# Mutational analysis of a minibinder against Tim44

The target is the import inner membrane translocase subunit Tim44 from a Nitrospirota bacterium.

Target sequence: MDIFFRIQAAWMNRDLSSLTPLLSDEMKTIFQADIDTHKREKKINRIENIAVRTVEITEAWQESGQDLITARFYANLLDYTVDDSTGEVITGSKTEPVKFEEYWTFTRPVGNNLWKLSAITQG

Starting binder sequence: GKRYRFSIVLDFGGDYDLITESDVDGNRVTVTVEYEDGELTVTVTLEDLNTGDVTTFTSTIEADEEPSPETVVEAVMDLLMDVVRILEQ

Predicted starting complex, target first:
Amino acid sequence: MDIFFRIQAAWMNRDLSSLTPLLSDEMKTIFQADIDTHKREKKINRIENIAVRTVEITEAWQESGQDLITARFYANLLDYTVDDSTGEVITGSKTEPVKFEEYWTFTRPVGNNLWKLSAITQG
Amino acid sequence: GKRYRFSIVLDFGGDYDLITESDVDGNRVTVTVEYEDGELTVTVTLEDLNTGDVTTFTSTIEADEEPSPETVVEAVMDLLMDVVRILEQ
Repeated sequence: MDIFFRIQAAWMNRDLSSLTPLLSDEMKTIFQADIDTHKREKKINRIENIAVRTVEITEAWQESGQDLITARFYANLLDYTVDDSTGEVITGSKTEPVKFEEYWTFTRPVGNNLWKLSAITQG
Repeated sequence: GKRYRFSIVLDFGGDYDLITESDVDGNRVTVTVEYEDGELTVTVTLEDLNTGDVTTFTSTIEADEEPSPETVVEAVMDLLMDVVRILEQ
């Protein structure tokens, strides 16, 4: 629950510091680059009304002292981007939900530890 | 370790009583999710299809409100790693 919501909140806030414990180093780098681009272009991406429909666990394994799981997330949500200075919608819709589908890979140290997001792929 | 491939589908579009199964390397993994009387119960069962041996892992979480899909998924992920540890033996 918290990891998906916290990732989306960081996109909207342009600050990854609250997500450090939830992201691998590779994911931090990827998200920071995207945030930097949005700042240069004066854009804000908003993700709202997240309704998870289906989650399929597709893969699980252990490697180098880590537990790993890949799952496909299918959800409906609002996804739109606004101009930082005018507030006008540039892309997407504030009212028409879109389908969200991504493969997320989670990792944690083996055992009863918190999961971190380590990769996102489209499949 | 070996990457175990599953098709464990958790469908949150209907009733919360979920059951799904997936066969992997001569084993059957069954996941059951129930929410009743303020309690979320997630059960993962591993059956060796050659020997008939069955091992069961259960997690119970108190929740005053219907748990989010993410809460259910995390519980399933936790128990599935117990299954993976057995498969790696």

All structures and outcomes described here are computational predictions, and none has been measured experimentally.

## Step 1. P69D + E70L + E88L

Binder P69 and E70, in the helix, rest on target V52 and M1 respectively, while E88 grazes target Q62. The variant ranks level with the parent sequence and is not kept. D69 shifts to target M1, L70 lies along target M1, D2 and I3, and L88 meets target Q62. Other contacts to that glutamine disappear, possibly cancelling any gain.

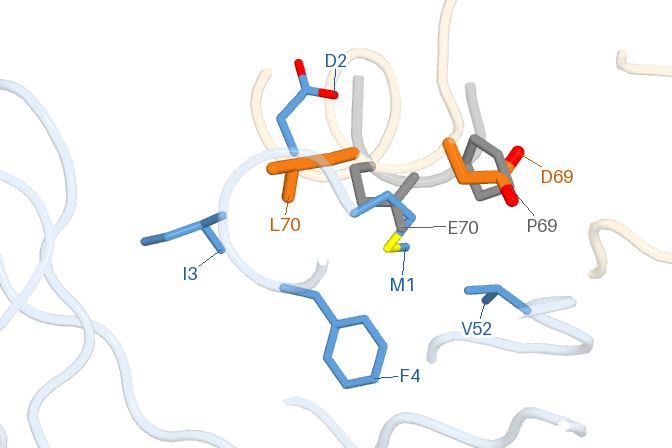
E70L and P69D near target M1, D2, I3 and V52, with old side chains gray, new ones orange and target residues blue. In every panel, a dashed line is a polar contact in that particular model; the discussion ignores those that don't recur across predictions.

## Step 2. L10V + F12M + R85V

Binder L10 and F12 make backbone hydrogen bonds to target V55 and R53, with the F12 ring against both; R85 forms a salt bridge with target D67. This combination ranks worse and is discarded. The backbone bonds survive and M12 spreads over target V52 to V55, but V85 loses the bridge. That loss, or poorer packing without the ring and the leucine, may be responsible.

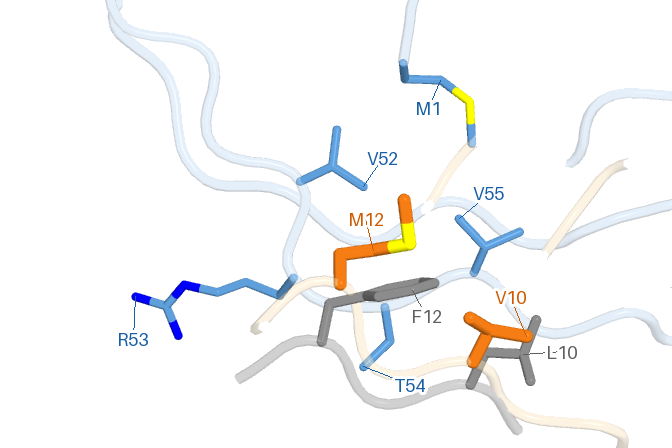
F12M and L10V beside target V52, R53, T54 and V55.

## Step 3. Y4F + E70L

Binder Y4 bonds through its backbone to target A60, and E70 touches target M1. The ranking is essentially unchanged, so the parent sequence stays. F4 keeps the backbone bond, suggesting that the hydroxyl is dispensable. L70 reaches target D2, F4 and F73 without evident benefit.

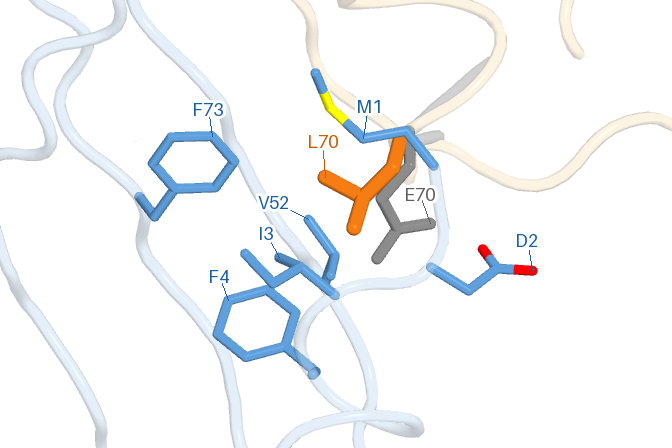
E70L among target M1, D2, F4 and F73.

## Step 4. R3Q + Y4F + R85P

Binder R3 pairs with target E59 and lies on target W61, Y4 bonds to the target A60 backbone, and R85 pairs with target D67. The variant ties with the parent sequence and is set aside. Both salt bridges vanish, while Q3 still covers target W61 and F4 keeps its bond. Neither bridge appears essential.

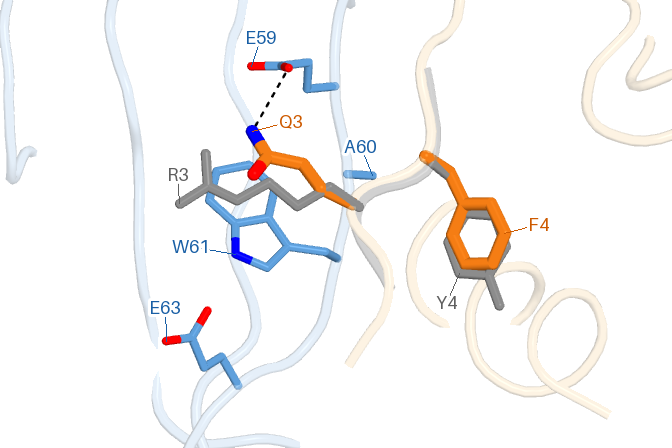
R3Q and Y4F near target E59, A60 and W61.

## Step 5. T71R + M77F

In the binder helix, T71 skims target M1, and M77 sits against the hydrophobic target residues I69, F106 and W115. The score does not separate variant from parent sequence, which is retained. R71 remains peripheral, whereas F77 additionally reaches target I57 and A71. The patch seems to accommodate a ring without rewarding it.

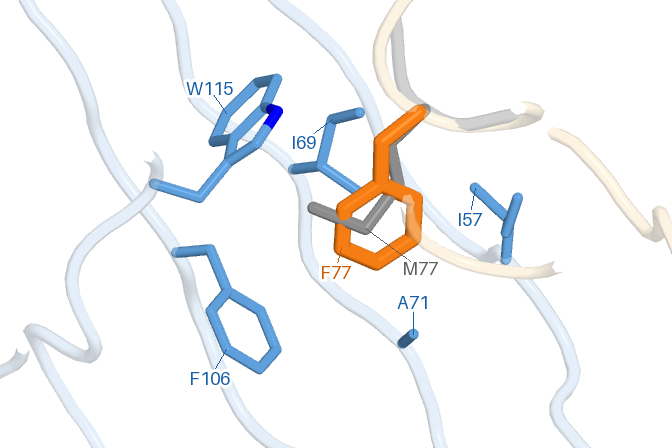
M77F against target I57, I69, A71, F106 and W115.

## Step 6. G13T + D82P + R85E

Binder G13 only brushes target R53, and D82 has no stable partner. R85 bridges to target D67 but lies near the similarly charged target R108. The variant ranks better and becomes the parent sequence.

T13 now rests on target R53, P82 still has no steady contact, and E85 hydrogen-bonds to target Q62 despite lying near the acidic target D67. The added packing, the new bond and relief of repulsion between arginines could each contribute; no mutation is isolated.

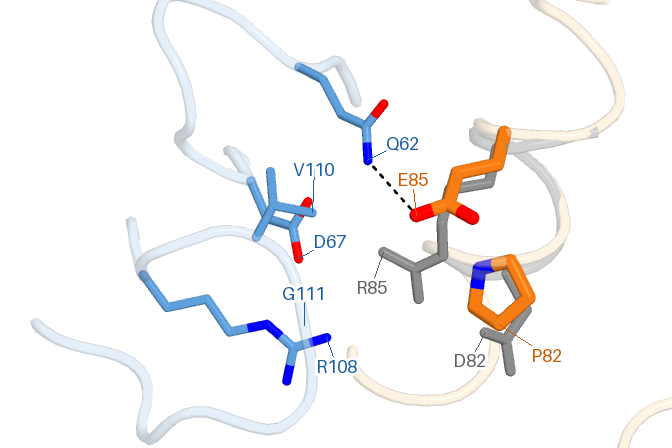
R85E and D82P near target Q62, D67 and R108.

## Step 7. Y4F + M81F

Binder Y4 pairs with the target A60 backbone, and M81 contacts target Q62, D67, I69 and W115. The result is comparable to the parent sequence and is not adopted. F4 behaves as before, and F81 adds target A60 and L68. However, binder L80 and V84 lose target A60, so the ring may simply displace existing packing.

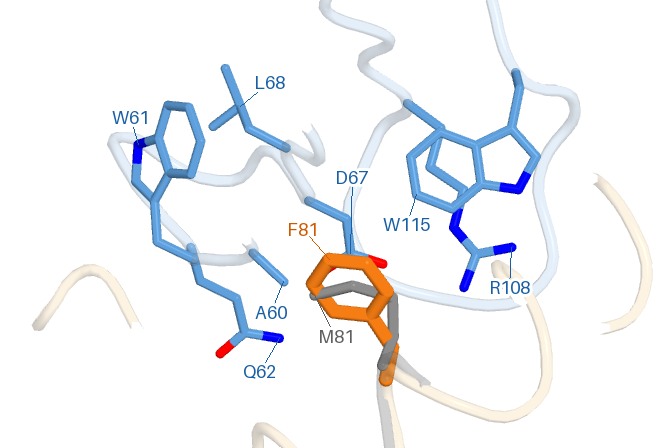
M81F among target A60, Q62, D67, L68 and W115.

## Step 8. F12Y + V73M

Binder F12 bonds to the target R53 backbone and covers target R53 and V55; V73 also touches target V55. The variant is inferior by the score and is dropped. M73 keeps its partner, but Y12 has no lasting contact, and neighbouring binder D11 and T13 lose their packing. The added hydroxyl, or crowding by methionine, may dislodge this segment.

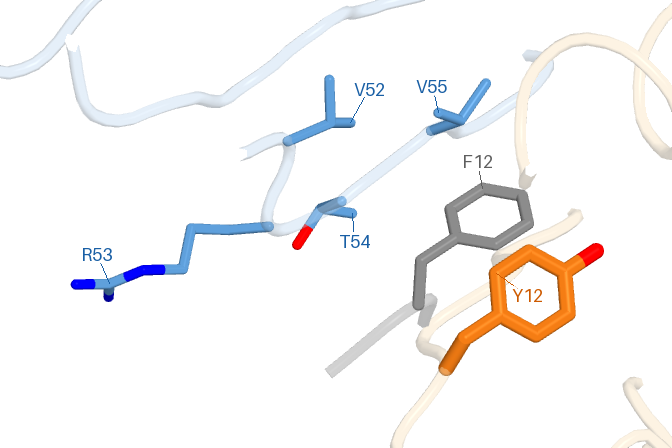
F12Y beside target V52, R53, T54 and V55.

## Step 9. F6S + L10W

Binder F6 bonds to the target T58 backbone and lays its ring on target E59 and A60, while L10 pairs with target V55. The ranking is far worse, and the parent sequence stands. Both backbone bonds persist and W10 reaches target I57, but S6 cannot replace the ring's packing. The bulk of tryptophan may also strain the strand.

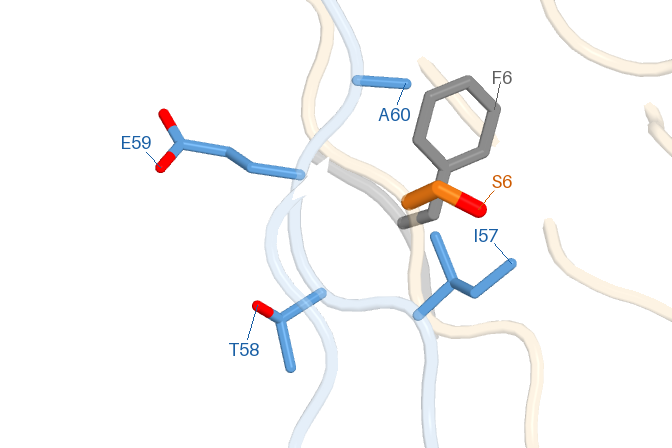
F6S alongside target T58, E59 and A60.

## Step 10. R3E + D78E

Binder R3 engages target E59 and W61. D78 forms a salt bridge with target R108 and a hydrogen bond with target W115. The pair ranks worse and is rejected. E78 preserves both interactions, whereas E3, though still on target W61, places negative charge near target E59 and E63. Since glutamine was tolerated in step 4, repulsion is a likelier cause than the missing bridge.

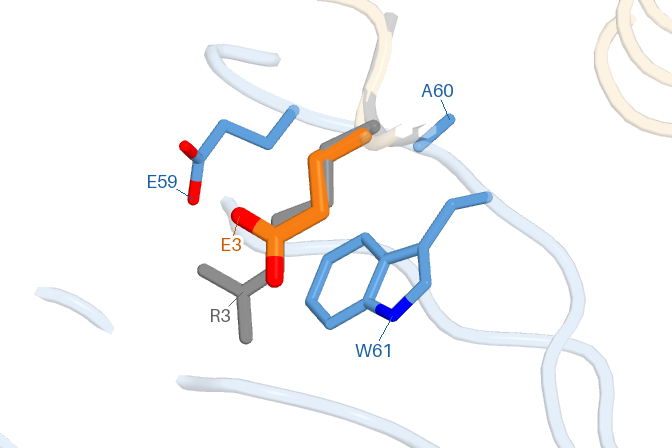
R3E near target E59 and W61.

## Step 11. Y4F + E70D

Binder Y4 bonds to the target A60 backbone; in the current parent sequence, E70 touches target F4 and lies near the acidic target D2. Superior by the score, this variant becomes the new parent sequence.

Binder F4 keeps its bond. D70 nestles against target M1 and D2 and hydrogen-bonds to the backbone of target D2 and I3, although the like charge remains nearby. Aspartate is well suited to capping exposed backbone amides at the start of a helix. Because earlier variants carrying Y4F were neutral, E70D is the likelier contributor, though it is not tested alone.

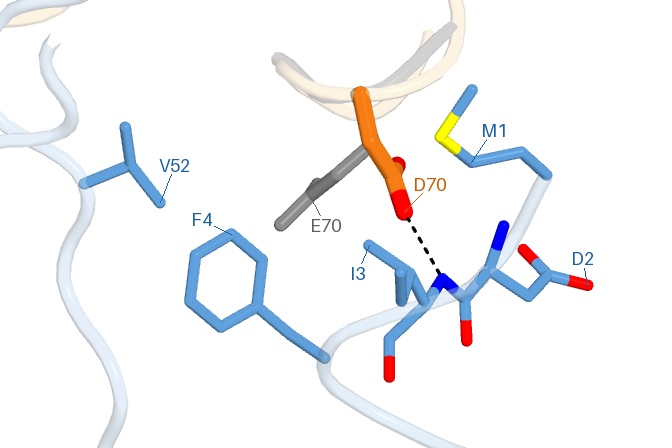
E70D beside target M1, D2, I3 and F4.

## Step 12. D70N + E74Q + E85D

Binder D70 bonds to the backbone of target D2 and I3, E74 to that of target M1, and E85 to target Q62. These conservative mutations rank far worse and are not retained. D85 keeps its bond, but N70 switches to the target M1 backbone and Q74 disengages. The target's amino terminus probably prefers carboxylates to neutral amides.

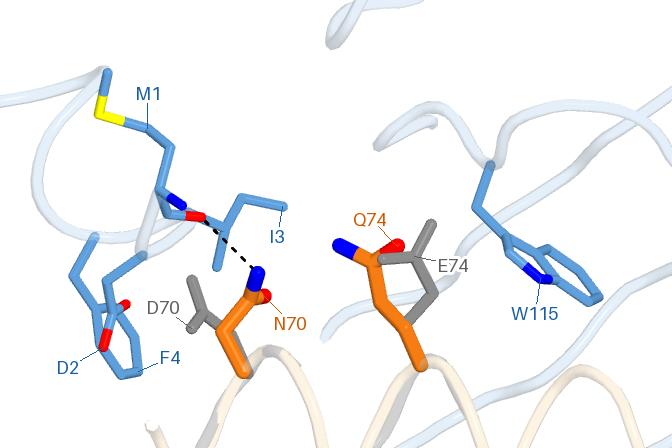
D70N and E74Q near target M1, D2 and I3.

## Step 13. L10Y + T13E + E85Y

Binder L10 pairs with target V55, T13 leans on target R53, and E85 bonds to target Q62. The variant is markedly inferior by the score, leaving the parent sequence in place. Y10 keeps the backbone bond and E13 gains a salt bridge with target R53, but Y85 loses its hydrogen bond. Position 85 tolerated proline in step 4, so excess bulk from either tyrosine may matter more than that loss.

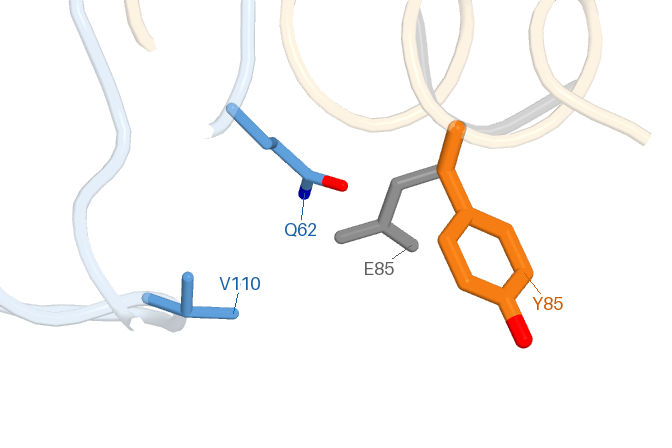
E85Y near target Q62 and V110.

## Step 14. R5K + E74N

Binder R5 forms a salt bridge with target E59, while E74 touches target M1 and bonds to its backbone. The mutations rank worse and are abandoned. K5 hardly reaches target E59, and N74 leaves target M1, only grazing target W115. Both shorter side chains seem to fall short of their partners.

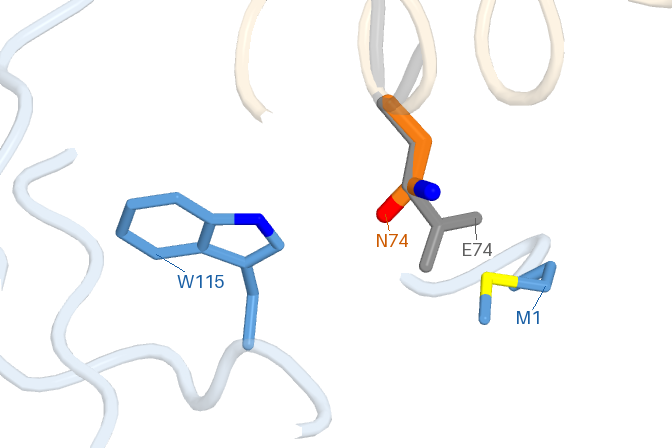
E74N with target M1 and W115.

## Step 15. F6D + D70L

Binder F6 covers target E59 and A60, and D70 caps the backbone of target D2 and I3. This variant ranks far worse, so the parent sequence is kept. D6 retains only the backbone bond to target T58, and L70 trades hydrogen bonds for packing on target D2, F4 and F73. Leucine matched glutamate here earlier, but probably cannot match aspartate; the lost ring may add to the cost.

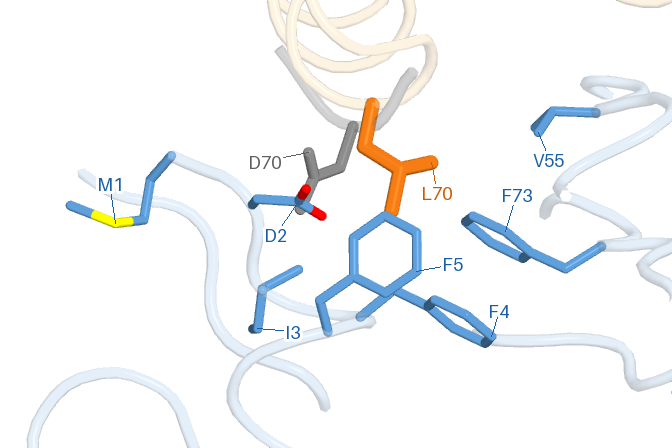
D70L among target D2, I3, F4 and F73.

## Step 16. R3K + V9K

Binder R3 contacts target E59 and W61, and V9 rests on target E56. The ranking holds steady and the parent sequence is unchanged. K3 reproduces the salt bridge and packing. K9 adds target T54 but approaches the positive target R72, perhaps offsetting the extra contact.

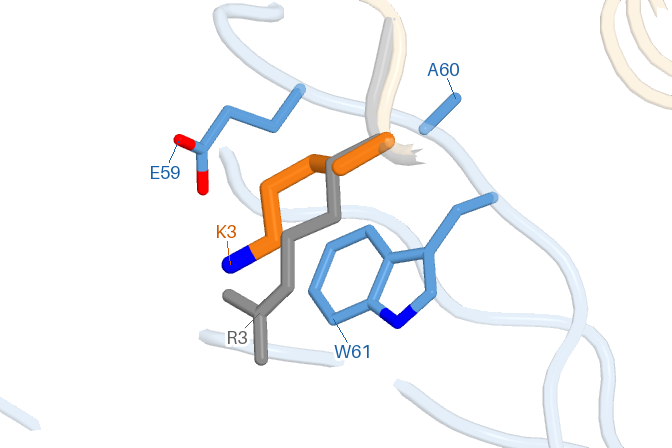
R3K next to target E59 and W61.

## Step 17. F6Q + D70L

Binder F6 holds target T58, E59 and A60, while D70 bonds to target D2 and I3. By the score the variant is greatly inferior, and it is discarded. Q6 loses even the backbone bond, and L70 again exchanges capping for packing. As in step 15, both losses plausibly contribute, but their shares cannot be separated.

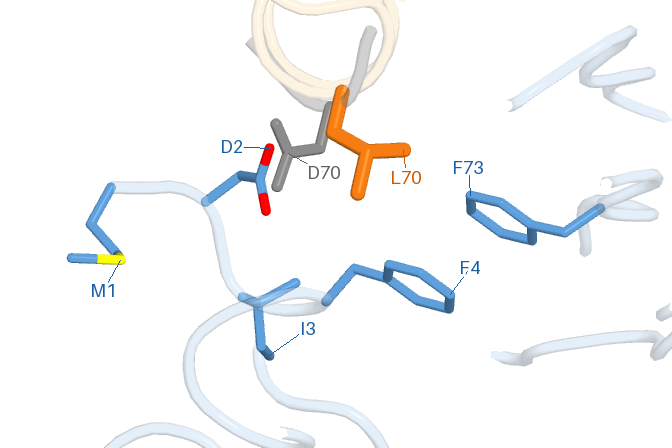
D70L near target M1, D2, F4 and F73.

## Step 18. F12Q + D78N

Binder F12 bonds to target R53 and covers target V55; D78 engages target R108 and W115. The pair ranks far worse and is not carried forward. Q12 touches only target V52, while N78 hydrogen-bonds to both former partners without the salt bridge. Detachment at position 12, also seen with tyrosine, probably compounds the loss of charge pairing.

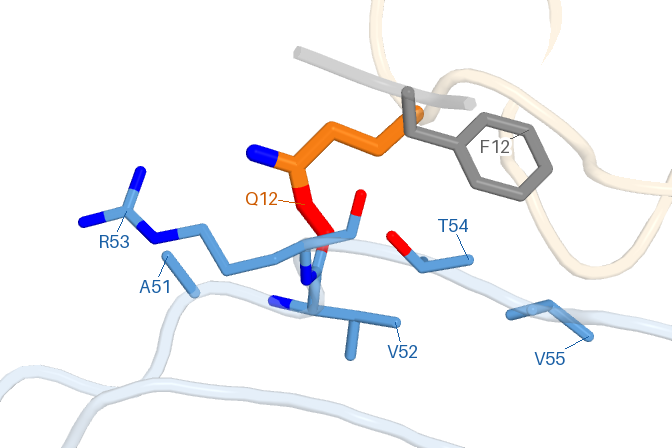
F12Q beside target V52, R53 and V55.

## Step 19. S7T + I8L + T56V

Binder S7 hydrogen-bonds to target E56, I8 pairs with the target I57 backbone, and T56 makes no persistent contact. The variant ranks on a par with the parent sequence, which remains. T7 gives up its bond, L8 preserves the pairing and V56 stays uninvolved, suggesting that the serine's bond contributes little.

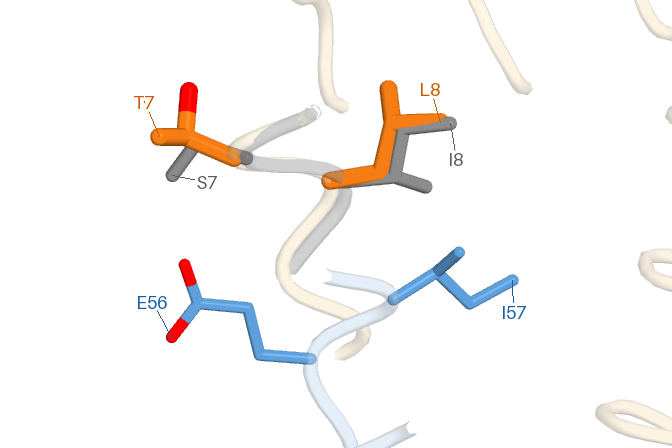
I8L and S7T alongside target E56 and I57.

## The final design and what the predictions favor

The best design, from step 11, carries Y4F + G13T + E70D + D82P + R85E. It ranks far better than the starting binder, and its interface is predicted with confidence.

Final binder sequence: GKRFRFSIVLDFTGDYDLITESDVDGNRVTVTVEYEDGELTVTVTLEDLNTGDVTTFTSTIEADEEPSPDTVVEAVMDLLMPVVEILEQ

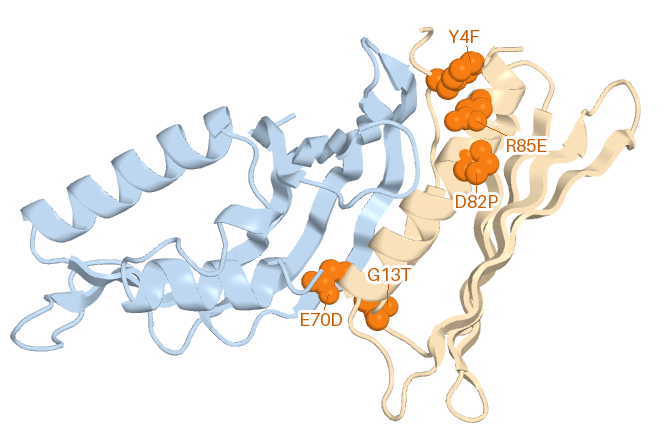
The final complex, with the target pale blue, the binder pale orange and side chains that differ from the start as orange spheres.

The predictions favor a binder that pairs its backbone along target R53 to Q62, with phenylalanine at binder positions 6 and 12 and leucine at 10. Every variant altering these residues ranks worse, although always alongside other mutations. Threonine at binder position 13 adds packing on target R53.

In the binder helix, hydrophobic V73, V76, M77, L80, M81 and V84 cover the target surface around V55, I57, A60, I69, F106 and W115; larger side chains at 73, 77 or 81 show no advantage. Acidic binder residues border this patch: D70 and E74 at the target's amino terminus, D78 at target R108 and W115, and, less decisively, E85 at target Q62. Near target E59, the predictions favor arginine at binder position 5 and a basic or neutral residue at 3.

The changes to avoid are an acid at binder position 3, polar replacements at 6 or 12, large aromatics at 10, and removal of the carboxylates at 70, 74 or 78.